Scientist: How does the starting nanobody sit on its target, a DUF4440 domain-containing protein from Pseudomonadota?

Target: MTGADDAQDHAEIDALIAAFYGAFDNRGGRATPAEALRDMFLPEAIVTRAAGSGTDTMTVDSFIAPRARMLSDGTLTDFHEWETHARTQVLRDIACRHSTYEKRGLYQGTPYDAGGAKLFQLVRTLRGWRIASIAWEDDP

Starting nanobody: QLQLVESGGGLVQAGGSMRLSCAASRNIRISVYGWHRQAPGKQRELVAKISNIGTYYADSVKGRFTISRDNTKNTVYLQMNSLKVEDTAVYYCAAFDPSDFEEYWGQGTQVTVSS

Modelled complex:
């Protein structure tokens, strides 16, 4: 009973999270698709960064806006982020995803890279799977 | 909330040396630190940057200045040797944290090189 439904849910979640990470790719001058990115979330979703020095909790809009600005104003160029490993557990209409990532870019022309982990909470809505929350921390 | 605090500036004779320090107020993971300077009446210019991949220097300071970092102290340094009167400026520490897509700047420290 759950095998085919489970596989479809995993594929949909994989596609959603691949699109999430891909939304920040500005190589070739690509613009951040802010409306599509916002639509990946529940309207009331929360996004939380852990940084060892404290936490920052954001709304969807306060998460998206500064990233879209920096990725479009020349500050951060040739940026992309990608998932390196994931584990997803689906429980009917809720899911969690343990995600590791790497990212690279040019900050004012200076190359850097970083990696880290994101934990996603997801819920199935009438319009498909949506992100209910993210917590993340970049690696040391 | 992150604060960058520069120290080590002051007066030095031409040909002398000086070390600037920049301490971050929190233990955070910064991918790029930089030093910039602004002489009176001039635009702020890059002096040096250090990332986890390498170091980068303006041509005017190559061979004389060295940027380094101590991640255990959340501190970046600028060792300035063979100082010239032209190096007189306010020196600013900057940091980029890719985890929050934020740039941070210090308040600056004055370096004055007398002949």
């Amino acid at each position: 009973m759950t095998g085919a439904d489970d596989a479809q849910d995993h594929a949909e979640i994989d596609a959603l999270i691949a699109a999430f990470y891909g939304a920040f790719d500005n190589r070739g001058g690509r613009a951040t698709p802010a409306e599509a990115l916002r639509d990946m979330f529940l309207p009331e979703a929360i996004v939380t960064r852990a940084a060892g020095s404290g936490t920052d909790t954001m709304t969807v809009d306060s998460f998206i806006a500064p990233r879209a600005r920096m990725l479009s104003d020349g500050t951060l160029t040739d940026f992309h982020e990608w998932e390196t490993h994931a584990r997803t557990q689906v429980l009917r209409d809720i899911a969690c995803r343990h995600s590791t990532y790497e990212k690279r870019g040019l900050y004012q022309g200076t190359p850097y890279d970083a990696g880290g982990a994101k934990l996603f909470q997801l819920v199935r809505t009438l319009r498909g799977w949506r992100i209910a929350s993210i917590a993340w921390e970049d690696d040391p | 909330q992150l604060q960058l605090v520069e120290s080590g500036g002051g007066l030095v004779q031409a040909g002398g040396s000086m070390r600037l320090s920049c301490a971050a107020s929190r233990n955070i993971r910064i991918s790029v630190y930089g030093w910039h300077r602004q002489a009176p009446g001039k635009q702020r210019e890059l002096v040096a940057k250090i990332s986890n991949i390498g170091t980068y220097y303006a041509d005017s300071v190559k061979g004389r200045f060295t940027i380094s970092r101590d991640n255990t102290k959340n501190t970046v340094y600028l060792q300035m040797n063979s100082l010239k009167v032209e190096d007189t400026a306010v020196y600013y520490c900057a940091a980029f944290d890719p985890s929050d897509f934020e740039e941070y700047w210090g308040q600056g420290t004055q370096v004055t090189v007398s002949s």

Colleague: The structures and binding effects here are a prediction model's plausible guesses, not measurements. Numbering runs sequentially along each chain, not by an antibody scheme.

In the binder's CDR3 loop, Phe96 and Phe101 rest against target Met70 and Leu76, Asp97 and Asp100 pair with target Arg49, and Glu103 hydrogen-bonds to target Tyr107 and Gln108. CDR2 lies along the target from Tyr107 to Asp113, while CDR1 reaches target Tyr112 and the chain's end.

Scientist: What does mutating binder aspartate 100 to leucine do?

Colleague: Predicted affinity increases. Aspartate forms a salt bridge with target Arg49 but sits near the similarly charged Asp56. Leucine packs against both and against target Trp136, while binder Arg26 gains a salt bridge to Asp56. Less repulsion and added packing probably outweigh the lost charge pair. This becomes the parent sequence, against which later mutations are judged.

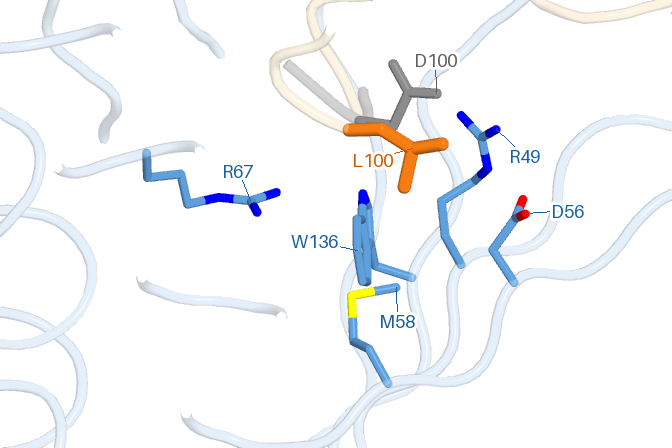
Aspartate 100 (gray) to leucine (orange), with target Arg49, Asp56 and Trp136 in blue. Only one of the repeated predictions is pictured each time, with dashes for its possible hydrogen bonds; a bond that most other predictions lack is treated as absent in the text.

Scientist: And serine 51 to asparagine, in CDR2?

Colleague: Computed binding is about the same. Either side chain hydrogen-bonds to the backbone of target Pro111, so asparagine seems to add nothing. The parent sequence keeps serine.

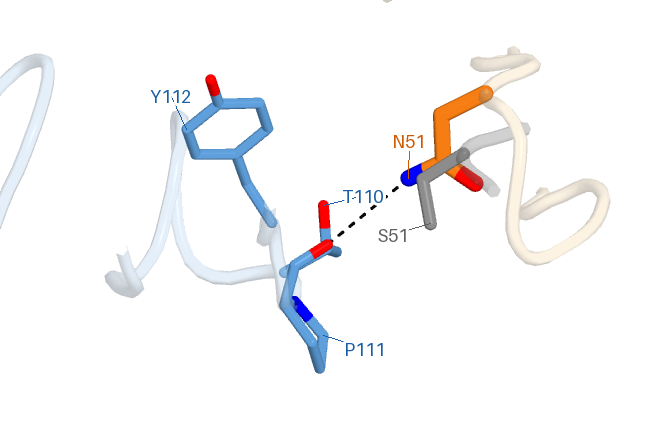
Serine 51 to asparagine, with target Thr110, Pro111 and Tyr112.

Scientist: What about binder leucine 100 to phenylalanine?

Colleague: That is predicted to bind worse. The ring still meets target Arg49 and Asp56 but touches Met58 instead of Trp136, and binder Arg26 loses its salt bridge. It may be too bulky to sit as leucine does, so leucine stays.

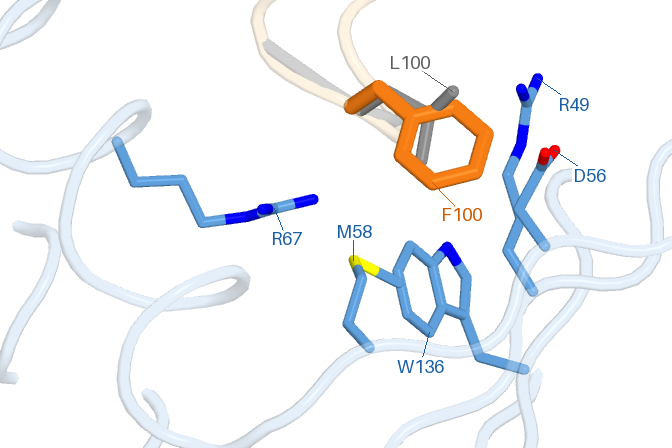
Leucine 100 to phenylalanine, with target Arg49, Asp56, Met58 and Trp136.

Scientist: How does glycine 54 to glutamate fare in CDR2?

Colleague: It is expected to enhance affinity. Glycine has no consistent contact, whereas glutamate leans on target Pro111. No salt bridge appears, so the benefit may come from packing, despite binder Lys49 losing a hydrogen bond to the target Tyr107 backbone. Glu54 joins the parent sequence.

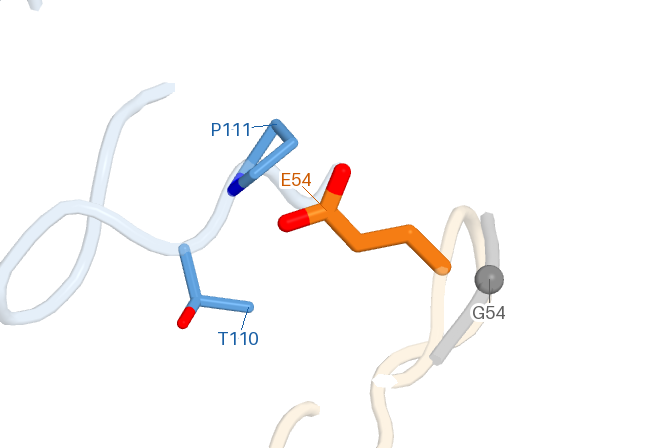
Glycine 54 to glutamate, with target Thr110 and Pro111.

Scientist: And its neighbor, isoleucine 53 to leucine?

Colleague: Predicted affinity hardly moves. Both cover target Pro111 and Tyr112, and leucine also reaches Asp113. These similar hydrophobic shapes seem interchangeable here, and isoleucine remains.

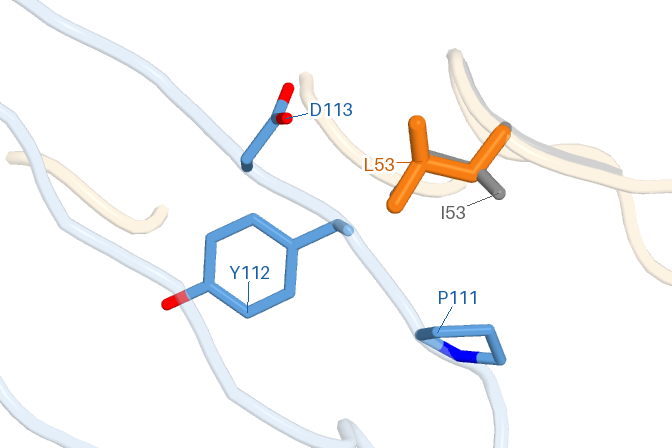
Isoleucine 53 to leucine, with target Pro111, Tyr112 and Asp113.

Scientist: The next step takes binder leucine 100 to tryptophan. What happens?

Colleague: Computed binding goes down sharply. Like phenylalanine, tryptophan trades target Trp136 for Met58, and here binder Ser99 also loses its hydrogen bond to target Arg49. Together, the two results suggest that larger rings fit this spot progressively less well. Leucine is retained.

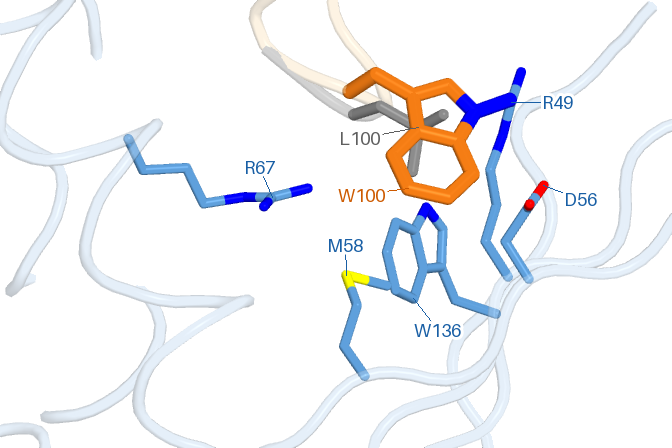
Leucine 100 to tryptophan, with target Arg49, Asp56, Met58 and Trp136.

Scientist: What about binder phenylalanine 96 to arginine?

Colleague: It is expected to hurt badly. Phenylalanine nestles among target Met70, Leu76, Tyr107 and Tyr112. The arginine variant cannot be placed reliably, but this largely nonpolar patch probably offers little to compensate a buried charge. The mutation is dropped.

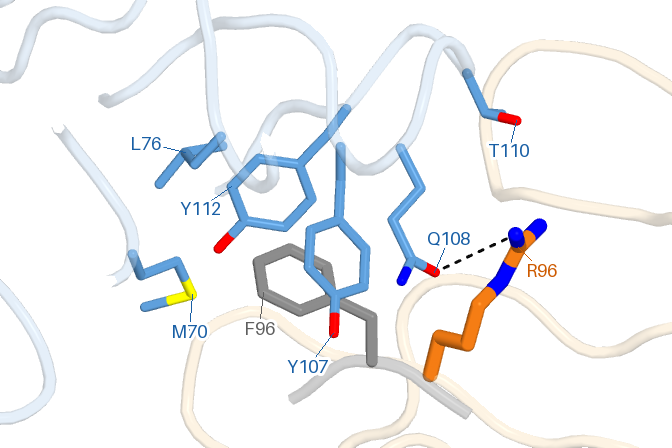
Phenylalanine 96 to arginine, with target Met70, Leu76, Tyr107 and Tyr112.

Scientist: And binder serine 51 to glutamine?

Colleague: This one is predicted to bind better. Serine's hydrogen bond to the target Pro111 backbone gives way to one with the Asp113 backbone, plus packing against Tyr112. Glutamine's greater reach may explain why it differs from asparagine. Nearby contacts rearrange too: binder Lys49 switches from the backbone of target Gln108 to that of Pro111, and binder Asn52 releases the Asp113 backbone. Gln51 is carried forward.

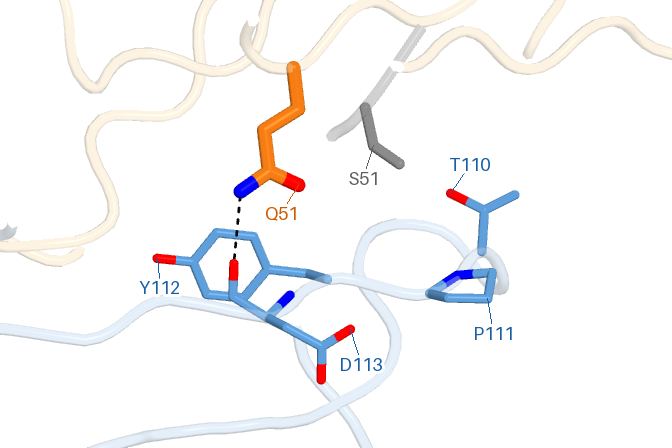
Serine 51 to glutamine, with target Pro111, Tyr112 and Asp113.

Scientist: What does binder phenylalanine 101 to threonine do?

Colleague: Predicted affinity decreases steeply. The ring contacts target Pro66, Arg67, Met70 and Leu71 on a helix, along with Leu76 and Phe79. Threonine is probably too small to fill that space, though its variant has no dependable modelled position. Phenylalanine stays.

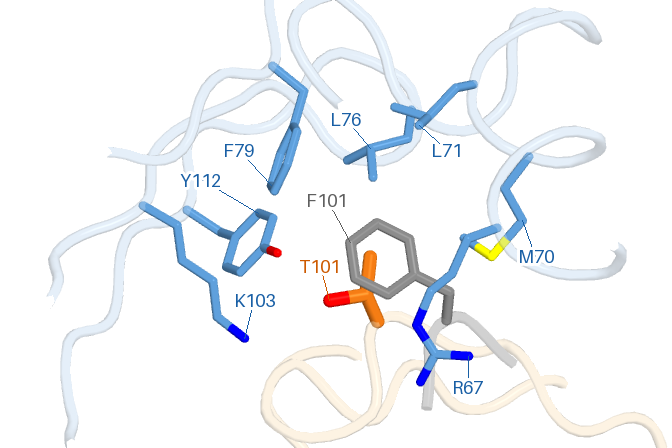
Phenylalanine 101 to threonine, with target Arg67, Met70, Leu71, Leu76 and Phe79.

Scientist: And the same phenylalanine 101 to serine?

Colleague: That is also predicted to bind far worse and is set aside. Its placement is again uncertain. Both small, polar replacements presumably leave a hydrophobic pocket unfilled.

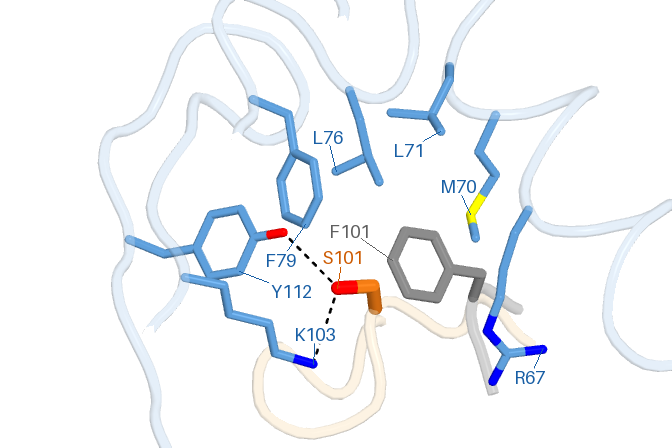
Phenylalanine 101 to serine, with target Met70, Leu71, Leu76 and Phe79.

Scientist: How about binder lysine 49 to alanine?

Colleague: It is expected to reduce affinity. Lysine hydrogen-bonds to target Thr110 and the Pro111 backbone, while alanine only grazes Thr110. Losing that long hydrogen-bond donor is the likely cost, and the parent sequence keeps lysine.

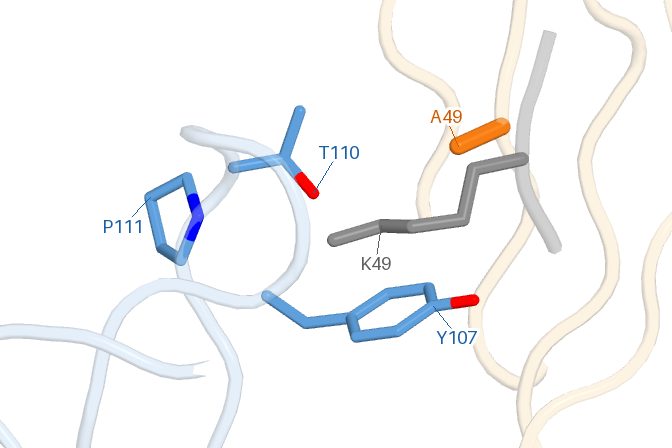
Lysine 49 to alanine, with target Tyr107, Thr110 and Pro111.

Scientist: In CDR1, what comes of arginine 29 to aspartate?

Colleague: Computed binding is essentially unchanged. Arginine pairs with target Glu137 in the starting design, but in the parent sequence it merely brushes target Pro140, as does aspartate. So little contact probably explains why reversing the charge is tolerated. Arginine remains.

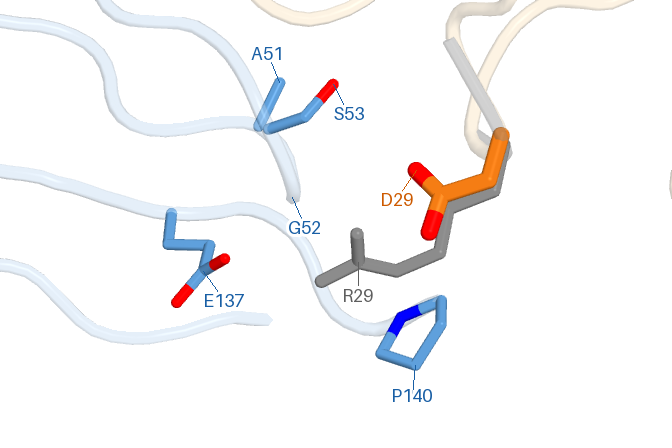
Arginine 29 to aspartate, with target Glu137 and Pro140.

Scientist: What about binder glutamate 103 to aspartate?

Colleague: Predicted affinity decreases. Glutamate hydrogen-bonds to target Tyr107 and Gln108 and lies against the tyrosine. Aspartate keeps the Tyr107 bond and touches target Met70, but loses the Gln108 bond and the tyrosine packing. With the charge unchanged, length appears to matter. Glutamate stays.

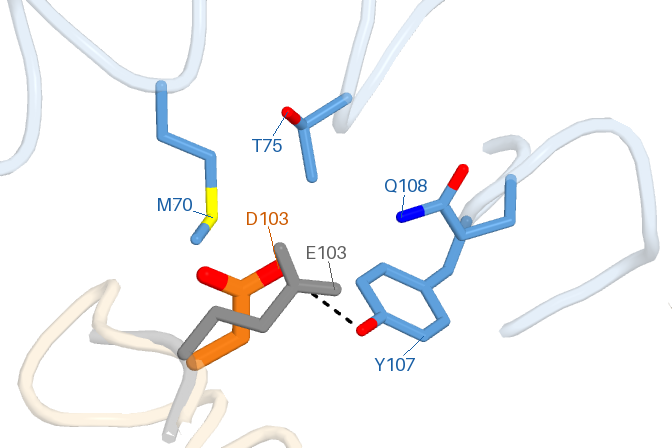
Glutamate 103 to aspartate, with target Met70, Tyr107 and Gln108.

Scientist: And the same glutamate 103 to asparagine?

Colleague: Computed binding goes down a long way, so the parent sequence stands. Asparagine keeps both kinds of contact with target Tyr107 but misses Gln108. Losing charge as well as length may be why it fares worse than aspartate, though the contacts alone do not explain the gap.

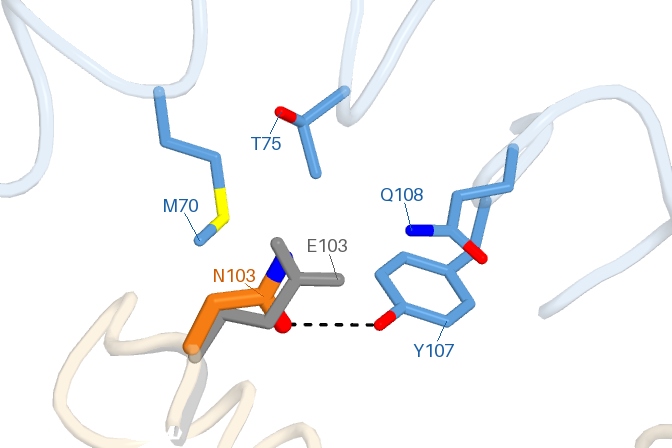
Glutamate 103 to asparagine, with target Met70, Tyr107 and Gln108.

Scientist: What happens in the step from binder lysine 49 to proline?

Colleague: It is expected to hurt greatly and is not kept. Like alanine, proline loses the hydrogen bonds to target Thr110 and Pro111. Binder Val32 also comes away from target Tyr112. Proline is rigid and lacks a backbone NH, so it may additionally distort the strand leading into CDR2.

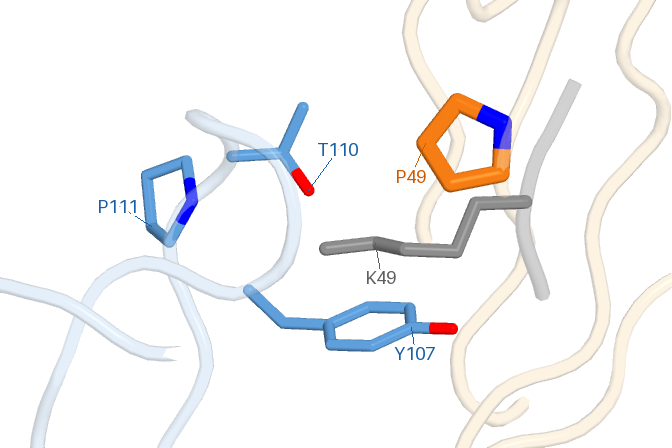
Lysine 49 to proline, with target Tyr107, Thr110 and Pro111.

Scientist: Which design comes out best overall?

Colleague: The one combining aspartate 100 to leucine, glycine 54 to glutamate and serine 51 to glutamine. It is predicted to bind far better than the start, with a confidently modelled interface.

Final nanobody: QLQLVESGGGLVQAGGSMRLSCAASRNIRISVYGWHRQAPGKQRELVAKIQNIETYYADSVKGRFTISRDNTKNTVYLQMNSLKVEDTAVYYCAAFDPSLFEEYWGQGTQVTVSS

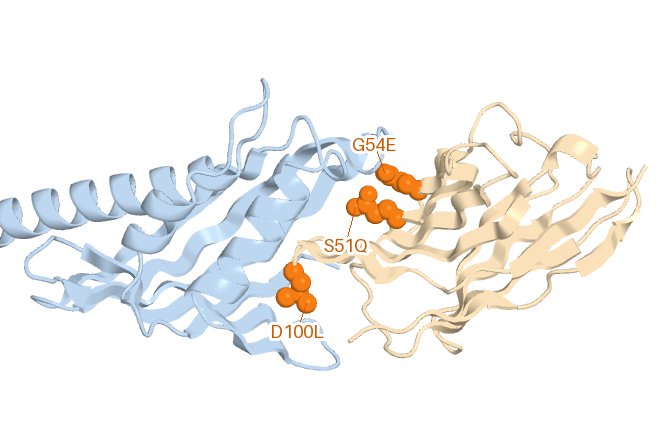
The final complex, with the target pale blue, the binder pale orange and the mutated side chains as orange spheres.

Scientist: So what does this target want from a binder?

Colleague: The predictions favor phenylalanines at binder positions 96 and 101, covering the hydrophobic surface around target Met70 and Leu76. At binder position 100, beside target Arg49 and Asp56, they prefer a medium-sized aliphatic side chain.

Along target Tyr107 to Asp113, they favor long polar side chains that reach their hydrogen-bond partners: binder Lys49, Gln51 and Glu103. Binder Glu54 is also expected to help, although its contact with target Pro111 does not persist in the final model. Binder positions 29 and 53 tolerate the mutations tried.

On the binder, the predictions argue against arginine at 96, small polar residues at 101, aspartate or aromatic rings at 100, shorter side chains at 103, and alanine or especially proline at 49.